# Antibody side chains against a Tenacibaculum piscium repeat protein

The target is a tetratricopeptide repeat protein from Tenacibaculum piscium.

Target sequence: MRNKTDSICNKVQIKSFCKVLEFYKLKQYDSCYVYSNKALLDVRTTNQKDIIYYLQSISPTEKSLFKKALFSLDKISDTGRFASLKNLRLGYIYLNQQKYDQSILSLEKCLSSKDIMKDIEQKSVIYHNLAGCYSSKKDFKQAAFYYDKQLSLVQKNDTNSLIKLKQGIAYMYYDQFLDKQAIPLFKESYSLAQLHTDIDLKESTAFSMA

Starting antibody Fv, numbered sequentially along each chain: VH: QVQLQQSDAELVKPGASVKISCKASGYTFISFFMHWVKQKPEQGLEWIGYINRVNGDTKYNEKFKGKATLTADKSSSTAYMQLNSLTSEDSAVYFCKMLAPDYWGQGTTLTVSS VL: DIVMTQSQKFMSTSLGNRVSVTCKASQNVLDFLAWFQQKPGQSPKTLIYSATIRASGVPDRFTGSGSGTDFTLTINNVQSEDLAEYFCQQDTIFSMTFGGGTKLEIK

The predicted pose of the binder on its target:
Amino acid sequence: MRNKTDSICNKVQIKSFCKVLEFYKLKQYDSCYVYSNKALLDVRTTNQKDIIYYLQSISPTEKSLFKKALFSLDKISDTGRFASLKNLRLGYIYLNQQKYDQSILSLEKCLSSKDIMKDIEQKSVIYHNLAGCYSSKKDFKQAAFYYDKQLSLVQKNDTNSLIKLKQGIAYMYYDQFLDKQAIPLFKESYSLAQLHTDIDLKESTAFSMA
Amino acid sequence: QVQLQQSDAELVKPGASVKISCKASGYTFISFFMHWVKQKPEQGLEWIGYINRVNGDTKYNEKFKGKATLTADKSSSTAYMQLNSLTSEDSAVYFCKMLAPDYWGQGTTLTVSS
Amino acid sequence: DIVMTQSQKFMSTSLGNRVSVTCKASQNVLDFLAWFQQKPGQSPKTLIYSATIRASGVPDRFTGSGSGTDFTLTINNVQSEDLAEYFCQQDTIFSMTFGGGTKLEIK
């Protein structure tokens, strides 16, 4: 989406709409949120409205202001070009709200999207989050299935994804009281994080070992 | 990389039972699921079922319920399939298979002959 | 059960040609599809998984395409060692099912 903002703006040619896309390009998501209300007064098509509502939802999502994010996302058409992106963000939000059934429904709709499923990294994230939802619901058969699907996608040199995958599987074992299986995976995640310079990942793996 | 090593070919009499093994080696972070597949030249490939090697959960193709029993030994990374009440229809090559990574065992030929 | 159909049981081609093996699922299997090769007297070898991802060690001349219900394995620049039978396989959490196979002969 980000590399398409200039093209979209040139086709639409509405000043307030293009201003929101400019803020998005500059990663000024609070400004996207504020200016989206002006753009909604000026845009004319459902597709244009859907773009603005999607961009409006970014800042509240990052700040965990999920009621505000959901308000914008709810306005996006379920059958338009942005339905899959809506469902991807809904899946994330519902997961963080511990609304696992709603998260699963949203994420499963993403599996039918050609655009999303072309991106191996996005596909891996969807499988990871589905597995997390099912694990949290104690549906360990489905959780294991989706972790297995994610495992088939993760490259050996993708340290960040491998750390997250090992953590997710380790928590799934921990929730089943399979400590003998969980502990090595927590340790492996921590060891990988030490070789990787991402401090957030190191802190996450260290906390998991407690 | 990963290797799936199956037990040797079996020649058995009708009515007997057989236990076929499949040992995974060469990688420690591999698929939870071990699948079992039957192949006869004229009947193609048939999925028998799977076992989750970590927690023992199984799922069977309805055709093989009562015929096949899937088990696993966590400590040896070995999955087992027991076939009961053998008849000539059970004569086939049996494969174990995993999906992450996607590999096939070498196959175990079972011959049921009076 | 999800029925996997390979409509062509036999195919014949010449070295260097391009051949396409097709597979149709009776219902949407997303991209949960694999292609594997089996030579006479040998175990199967996976070529493609997740519909389009080439397995390790598989030559670039093998490509997978499609999603949902219609899938294609394309073999470019066919070599003599490609004499084999080719199968599609779906794997949802509900079941695993296989196509009937397509035997490729090299003239």
């Amino acid at each position: 989406m980000r590399n398409k903002t200039d093209s979209i703006c040139n086709k639409v040619q509405i000043k307030s709409f293009c201003k929101v896309l400019e803020f998005y390009k500059l990663k000024q998501y609070d400004s996207c949120y504020v200016y989206s209300n002006k753009a909604l007064l000026d845009v004319r098509t459902t597709n244009q409205k859907d773009i603005i509502y999607y961009l409006q939802s970014i800042s509240p999502t990052e700040k965990s202001l999920f009621k505000k994010a959901l308000f914008s996302l709810d306005k996006i058409s379920d059958t338009g070009r942005f339905a899959s992106l809506k469902n991807l963000r809904l899946g994330y939000i519902y997961l963080n709200q511990q609304k696992y059934d709603q998260s699963i429904l949203s994420l499963e709709k993403c599996l039918s999207s050609k655009d999303i499923m072309k991106d191996i990294e996005q596909k891996s994230v969807i499988y990871h989050n589905l597995a997390g939802c099912y694990s949290s619901k104690k549906d360990f058969k489905q959780a294991a299935f989706y972790y297995d699907k994610q495992l088939s996608l993760v490259q050996k040199n993708d340290t960040n994804s491998l750390i997250k995958l090992k953590q997710g599987i380790a928590y799934m074992y921990y929730d089943q009281f399979l400590d003998k299986q969980a502990i090595p995976l927590f340790k492996e995640s921590y060891s990988l994080a030490q070789l990787h310079t991402d401090i957030d990942l190191k802190e996450s793996t260290a906390f998991s070992m407690a | 990389q990963v290797q799936l090593q199956q037990s040797d070919a079996e020649l058995v009499k009708p009515g007997a039972s057989v236990k076929i093994s499949c040992k995974a080696s060469g990688y420690t972070f591999i698929s939870f699921f071990m699948h079992w597949v039957k192949q006869k030249p004229e009947q193609g490939l048939e999925w028998i079922g799977y076992i989750n090697r970590v927690n023992g959960d199984t799922k069977y193709n309805e055709k093989f319920k009562g015929k096949a029993t899937l088990t696993a030994d966590k400590s040896s990374s070995t999955a087992y399939m027991q076939l009961n009440s053998l008849t000539s229809e059970d004569s086939a090559v049996y494969f174990c298979k995993m999906l992450a990574p996607d590999y096939w065992g070498q196959g175990t030929t079972l011959t049921v002959s009076s | 059960d999800i029925v996997m159909t390979q409509s062509q049981k036999f195919m014949s081609t010449s070295l260097g040609n391009r051949v396409s093996v097709t597979c149709k699922a009776s219902q949407n299997v997303l991209d949960f599809l694999a292609w594997f090769q089996q030579k006479p007297g040998q175990s199967p070898k996976t070529l493609i998984y997740s519909a389009t991802i080439r397995a390790s060690g598989v030559p670039d001349r093998f490509t997978g395409s499609g999603s949902g219900t219609d899938f294609t394995l394309t073999i470019n620049n066919v070599q003599s060692e490609d004499l084999a039978e080719y199968f599609c396989q779906q794997d949802t959490i509900f079941s695993m099912t296989f196509g009937g196979g397509t035997k490729l002969e090299i003239k």

Every structure and outcome here is a computed prediction, and none comes from an experiment.

## The heavy-chain loops and VL CDR-L1

Trial 1: what does VH F33Y do?

Prediction: it is superior by the score and becomes the working design. Like phenylalanine, the tyrosine in CDR-H1 packs against target A144 and F145, but it also hydrogen-bonds to the backbone of K141, which may explain the gain. Contacts shift elsewhere too: VL S50 gains a hydrogen bond to target Y127, while VH S31 and VH N55 lose theirs.

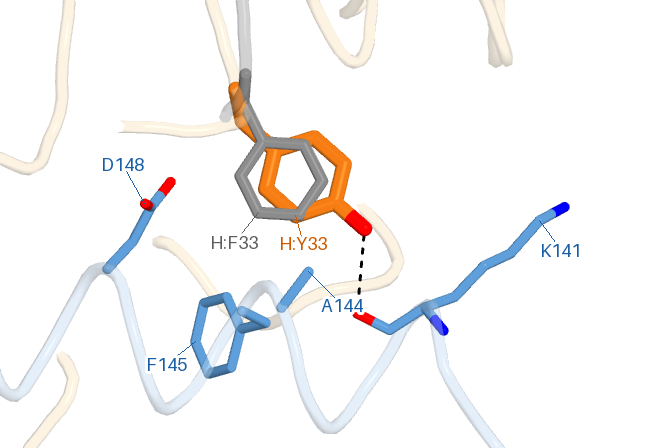
VH F33Y beside target K141, A144, F145 and D148, with the old side chain gray, the new one orange and target residues blue. Throughout, dashed lines are the polar contacts of just the one model drawn; the text follows the consensus of the predictions, so the two can differ.

Trial 2: how do VH L99N, VL N28V and VL L30R fare together?

Prediction: the set is heavily damaging. VL L30 had rested against target E108 and L111, while the other two positions only grazed the target. No reliable binding pose emerges. Trading two leucines for polar residues may cost hydrophobic contact, but no replacement can be singled out.

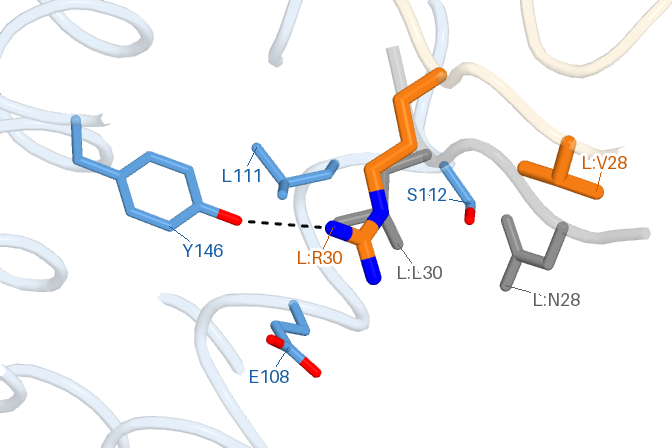
VL L30R and N28V near target E108, L111, S112 and Y146.

Trial 3: what happens with VH F32H?

Prediction: the variant is far inferior by the score. The phenylalanine lay among target A144, D148, I169, M172 and Y173. Histidine is smaller and more polar, but with the complex now uncertain, there are no new contacts to explain the drop.

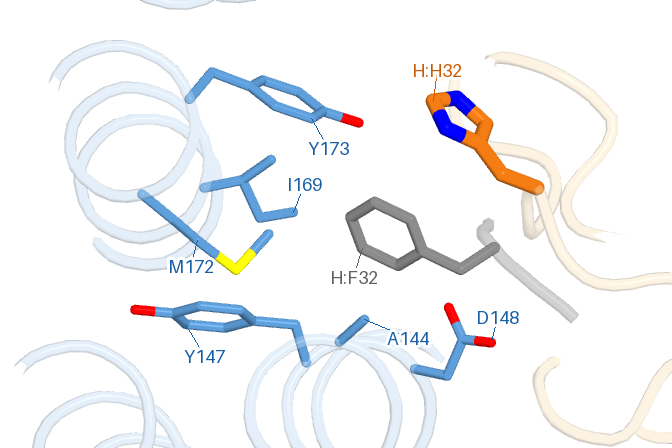
VH F32H overlaid on the working design's pose, among target A144, D148, I169, M172 and Y173.

Trial 4: what about VL N28A, D31N and I93K?

Prediction: these are very damaging together, and the model cannot place the antibody with confidence. VL D31 had a salt bridge to target K123 and a hydrogen bond to Y127, VL I93 packed against Q142 and F145, and VL N28 only brushed S112. Losing the acid's charge is one plausible cause, and putting lysine against an aromatic ring is another.

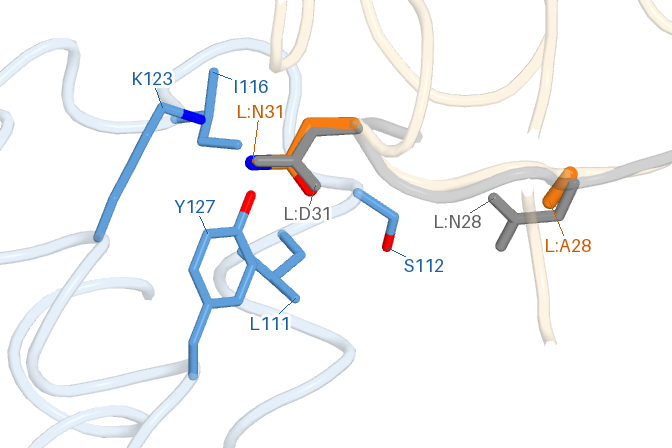
VL D31N and N28A superimposed on the earlier pose, near target L111, S112, K123 and Y127.

Trial 5: how does VH A100V compare?

Prediction: valine is inferior by a wide margin. The alanine in CDR-H3 sat against target D148, L151 and S152, and no dependable pose remains without it. A branched side chain may be too bulky so close to this helix.

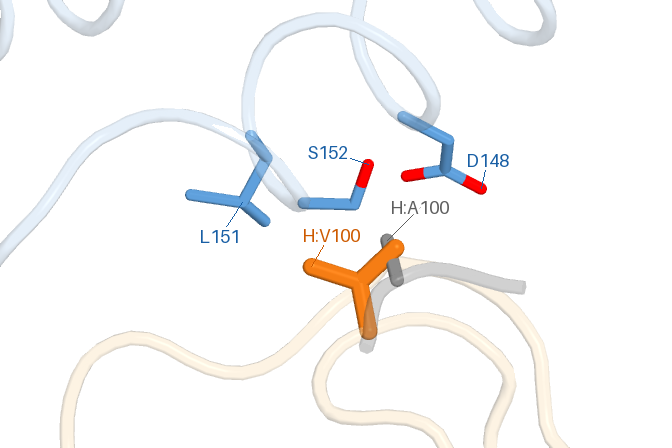
VH A100V beside target D148, L151 and S152.

Trial 6: what comes of VH I30L, F32H and P101G?

Prediction: the combination is advantageous, and all three enter the working design. VH I30 packed only against target L151, whereas leucine also reaches K166, I169 and L185. VH H32 hydrogen-bonds to target D148 and Y173. VH G101 makes a backbone hydrogen bond to target S152, where proline, which lacks a backbone NH, had no stable contact.

The same histidine was damaging alone in trial 3, so its effect seems to depend on one or both of its companions.

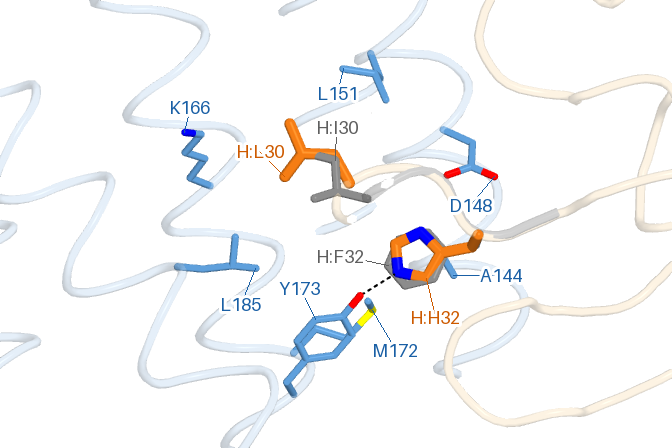
VH F32H and I30L with target D148, L151, K166, Y173 and L185.

Trial 7: what follows from VH Y27F, S31R and D57E?

Prediction: the score marks this variant as much inferior, with no trustworthy pose. VH Y27 had packed against target L151, VH S31 skimmed D148 and L151, and VH D57 skimmed K141. Arginine might crowd the interface, but these light contacts do not account for the result.

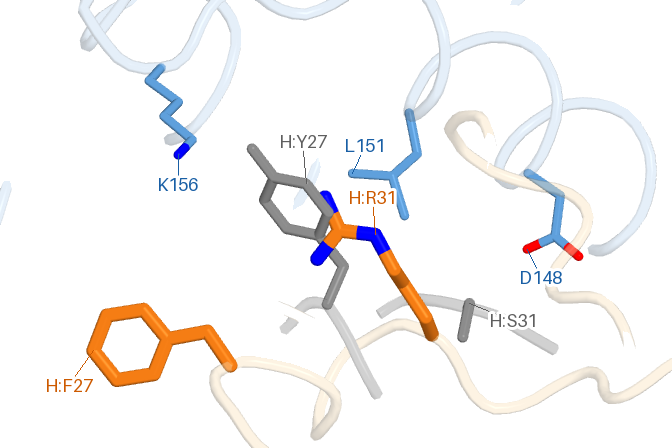
VH S31R and Y27F laid onto the earlier pose, near target D148, L151 and K156.

## The CDR-L1 ring and the surrounding loops

Trial 8: what does VL F32H bring?

Prediction: histidine is superior by the score and is carried forward. It gives up phenylalanine's contact with target L111, keeps the packing against F145, Y146 and K149, and adds hydrogen bonds to the last two. A ring with polar nitrogens appears to suit this mix of aromatic and polar neighbours.

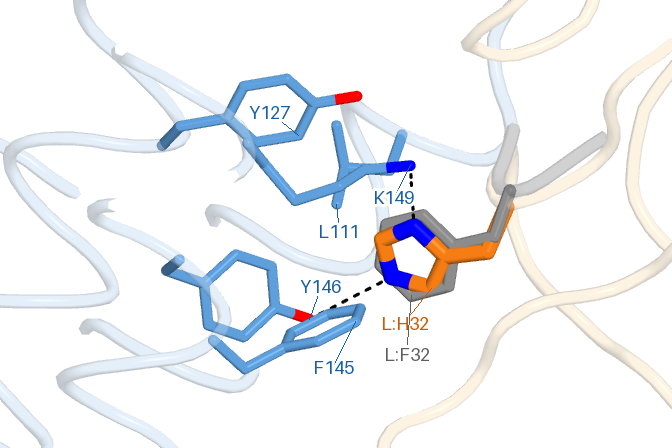
VL F32H among target L111, F145, Y146 and K149.

Trial 9: how do VH L30K, S31G and N52S perform?

Prediction: they are severely damaging as a group, leaving the binding mode unresolved. VH L30 had nestled among target L151, K166, I169 and L185, while the other two were marginal contacts. Lysine would bring a positive charge into a mostly hydrophobic patch beside another lysine, a likely but unisolated cause.

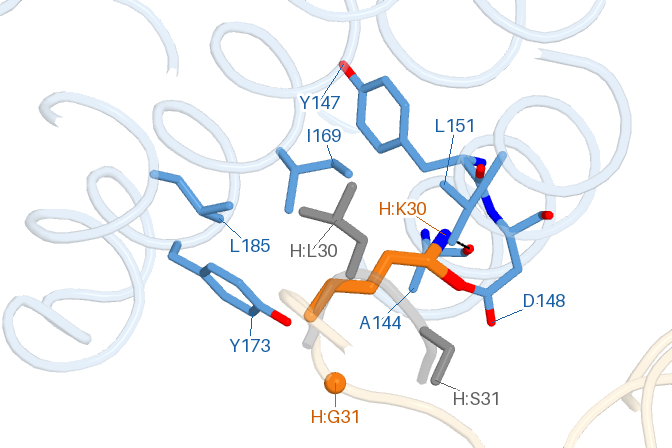
VH L30K and S31G near target D148, L151, I169 and L185.

Trial 10: what is the effect of VH Y33R with VL D31L and I93N?

Prediction: the result is greatly inferior by the score, and no convincing complex forms. VH Y33 and VL I93 had both packed against target F145, and VL D31 had bonded to K123 and Y127. The set makes two packing residues polar and a charged residue hydrophobic, so any of the three could be responsible.

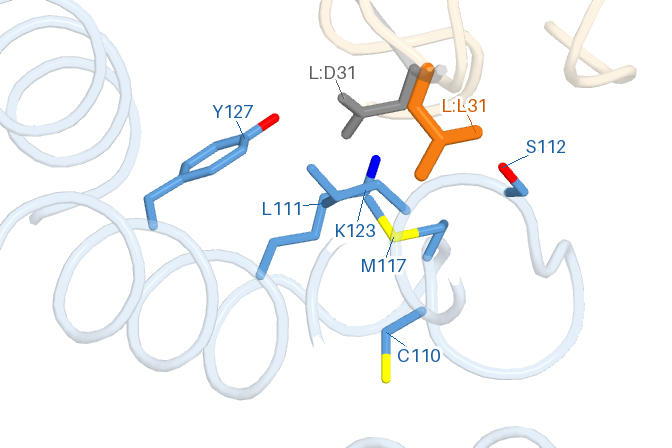
VL D31L placed on the earlier pose, beside target L111, M117, K123 and Y127.

Trial 11: where do VH F29V, VH S31T and VL S50R lead?

Prediction: this trio is strongly damaging, and its pose is uncertain. The two VH residues had little lasting contact with the target, but VL S50 hydrogen-bonded to K123 and Y127. Arginine there could crowd the site and repel the lysine, though the VH replacements may also contribute.

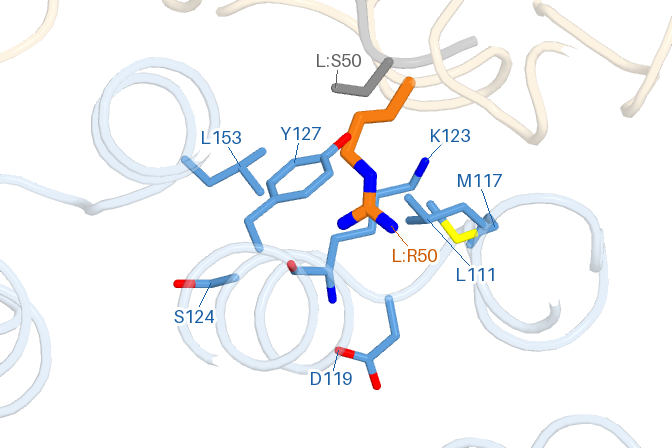
VL S50R overlaid on the earlier pose, near target K123, S124 and Y127.

Trial 12: what do VH F29D, VH Y33F and VL F94N do together?

Prediction: they are advantageous, and the working design takes all three. VH 29 has no persistent target contact before or after. VH F33 still packs against target A144 and F145 but loses tyrosine's bond to K141. VL N94 now hydrogen-bonds to that lysine, where phenylalanine had only grazed Q142.

The asparagine may compensate for the lost hydroxyl, though credit cannot be divided. Elsewhere, VL T52 gains packing against target M117, and VH K59 comes near the like charge of K141.

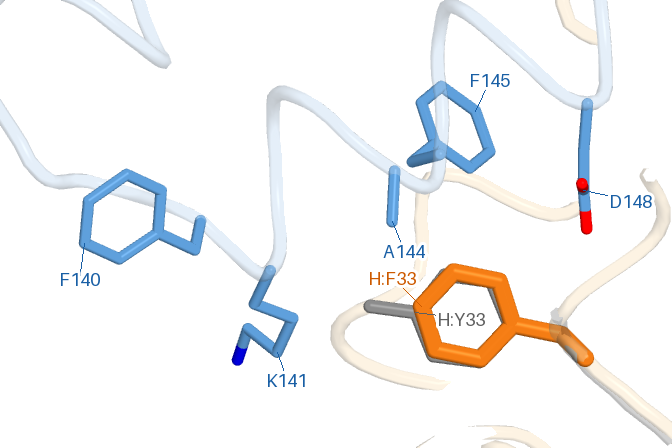
VH Y33F beside target K141, A144, F145 and D148.

## Position 32 on both chains and the nearby loops

Trial 13: how does the design respond to VH H32W, VH N55Q and VL H32Y?

Prediction: it becomes far inferior by the score. VH W32 keeps a hydrogen bond to target Y173 and reaches F140 and M172, but loses its contacts with D148 and I169. VH F33 also loses its backbone bond to D148. VL Y32 still bonds to target Y146, and VH Q55 remains peripheral. Tryptophan's bulk may push CDR-H1 away from D148, although it was not tested alone.

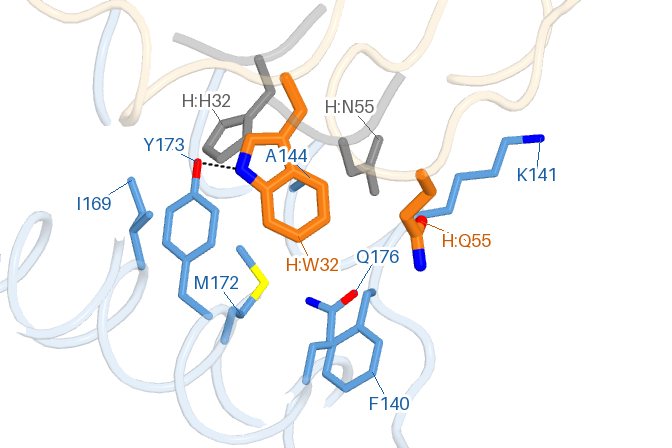
VH H32W and N55Q near target F140, A144, M172, Y173 and Q176.

Trial 14: what about VH L30Y with VL I53F and D91V?

Prediction: the set is highly damaging and yields no credible pose. VH L30 had occupied the patch around target L151 and I169, VL I53 packed against I120, K123 and L153, and VL D91 had slight contact with F145. Aromatic rings may be too large for the two aliphatic sites, and losing the aspartate could matter too.

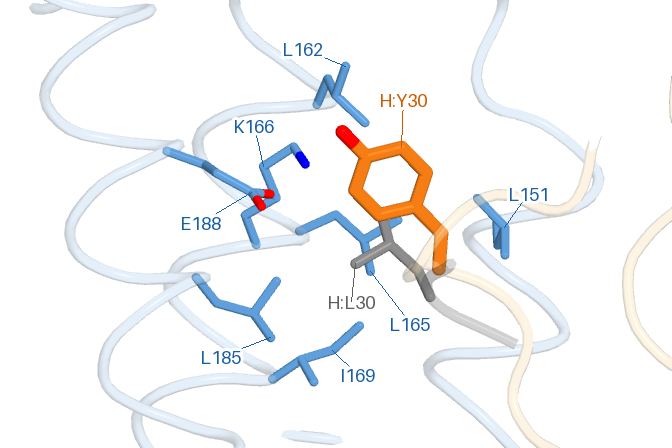
VH L30Y superimposed on the earlier pose, among target L151, K166, I169 and L185.

Trial 15: what happens with VH H32F?

Prediction: it is tolerated, scoring about the same, and the working design keeps histidine. Phenylalanine loses the side-chain hydrogen bonds to target D148 and Y173, keeps the backbone bond to D148 and adds packing against M172. The trade looks even, which suggests that the gain in trial 6 owed more to VH L30, VH G101 or both.

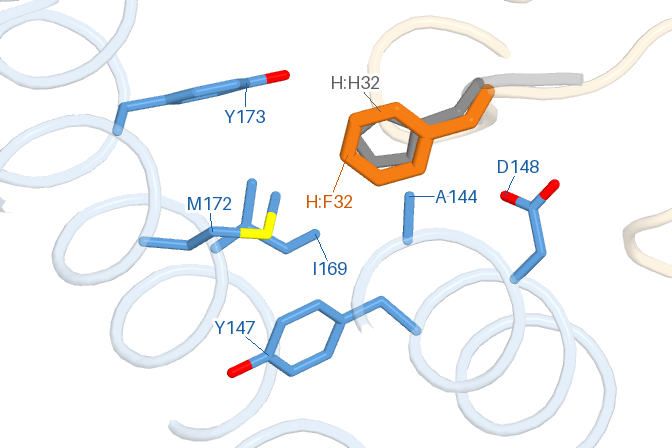
VH H32F among target A144, D148, I169, M172 and Y173.

Trial 16: what does VH N52H change?

Prediction: the replacement is neutral by the score and is not carried forward. Both side chains only brush target A144 from CDR-H2. Small shifts elsewhere, including new packing of VH F33 against target K141 and lost contacts between VL T52 and M117, bring no net benefit.

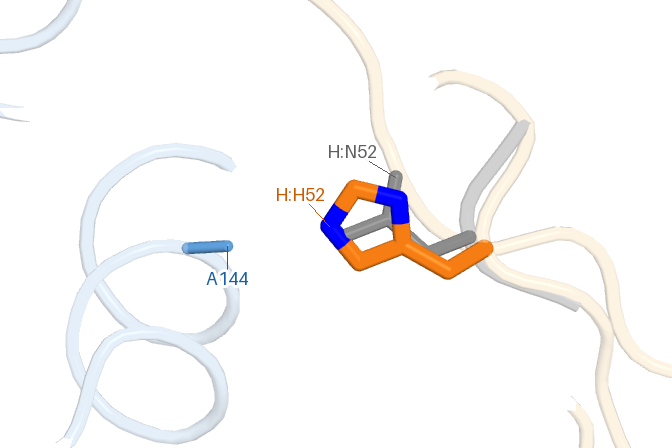
VH N52H beside target A144.

## The whole interface

The best design comes from trial 12. It is far superior to the start by the score, and its interface is predicted with confidence. It carries VH F29D, I30L, F32H and P101G, plus VL F32H and F94N.

Final sequences: VH: QVQLQQSDAELVKPGASVKISCKASGYTDLSHFMHWVKQKPEQGLEWIGYINRVNGDTKYNEKFKGKATLTADKSSSTAYMQLNSLTSEDSAVYFCKMLAGDYWGQGTTLTVSS VL: DIVMTQSQKFMSTSLGNRVSVTCKASQNVLDHLAWFQQKPGQSPKTLIYSATIRASGVPDRFTGSGSGTDFTLTINNVQSEDLAEYFCQQDTINSMTFGGGTKLEIK

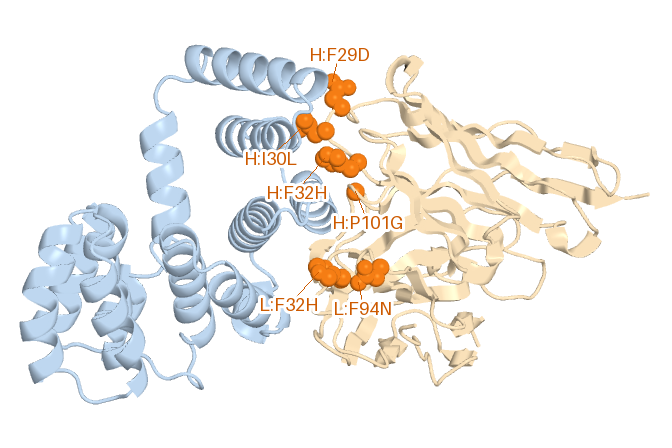
The final complex, with the target pale blue, the binder pale orange and side chains that differ from the start as orange spheres.

The predictions favor a close fit to the target helix running from K141 to S152. That means phenylalanine or tyrosine at VH 33, a small alanine at VH 100, and histidine or phenylalanine at VH 32, with backbone bonds from VH 32 and 33 to target D148. Leucine at VH 30, against target L151, I169 and L185, and glycine at VH 101 are favored as a pair, and histidine at VH 32 fares well only alongside them.

On the light chain, the modelled interface prefers histidine at VL 32 beside target Y146. It retains VL D31 and S50 as polar partners for target K123 and Y127, aliphatic packing from VL L30, I53 and I93, and VL N94 as a partner for target K141.

The clearest thing to avoid is extra bulk at VH 100. On weaker evidence from grouped replacements, the predictions also discourage lysine or tyrosine at VH 30, tryptophan at VH 32, arginine at VH 33 or VL 50, polar residues at VL 93, and removing the charge at VL 31.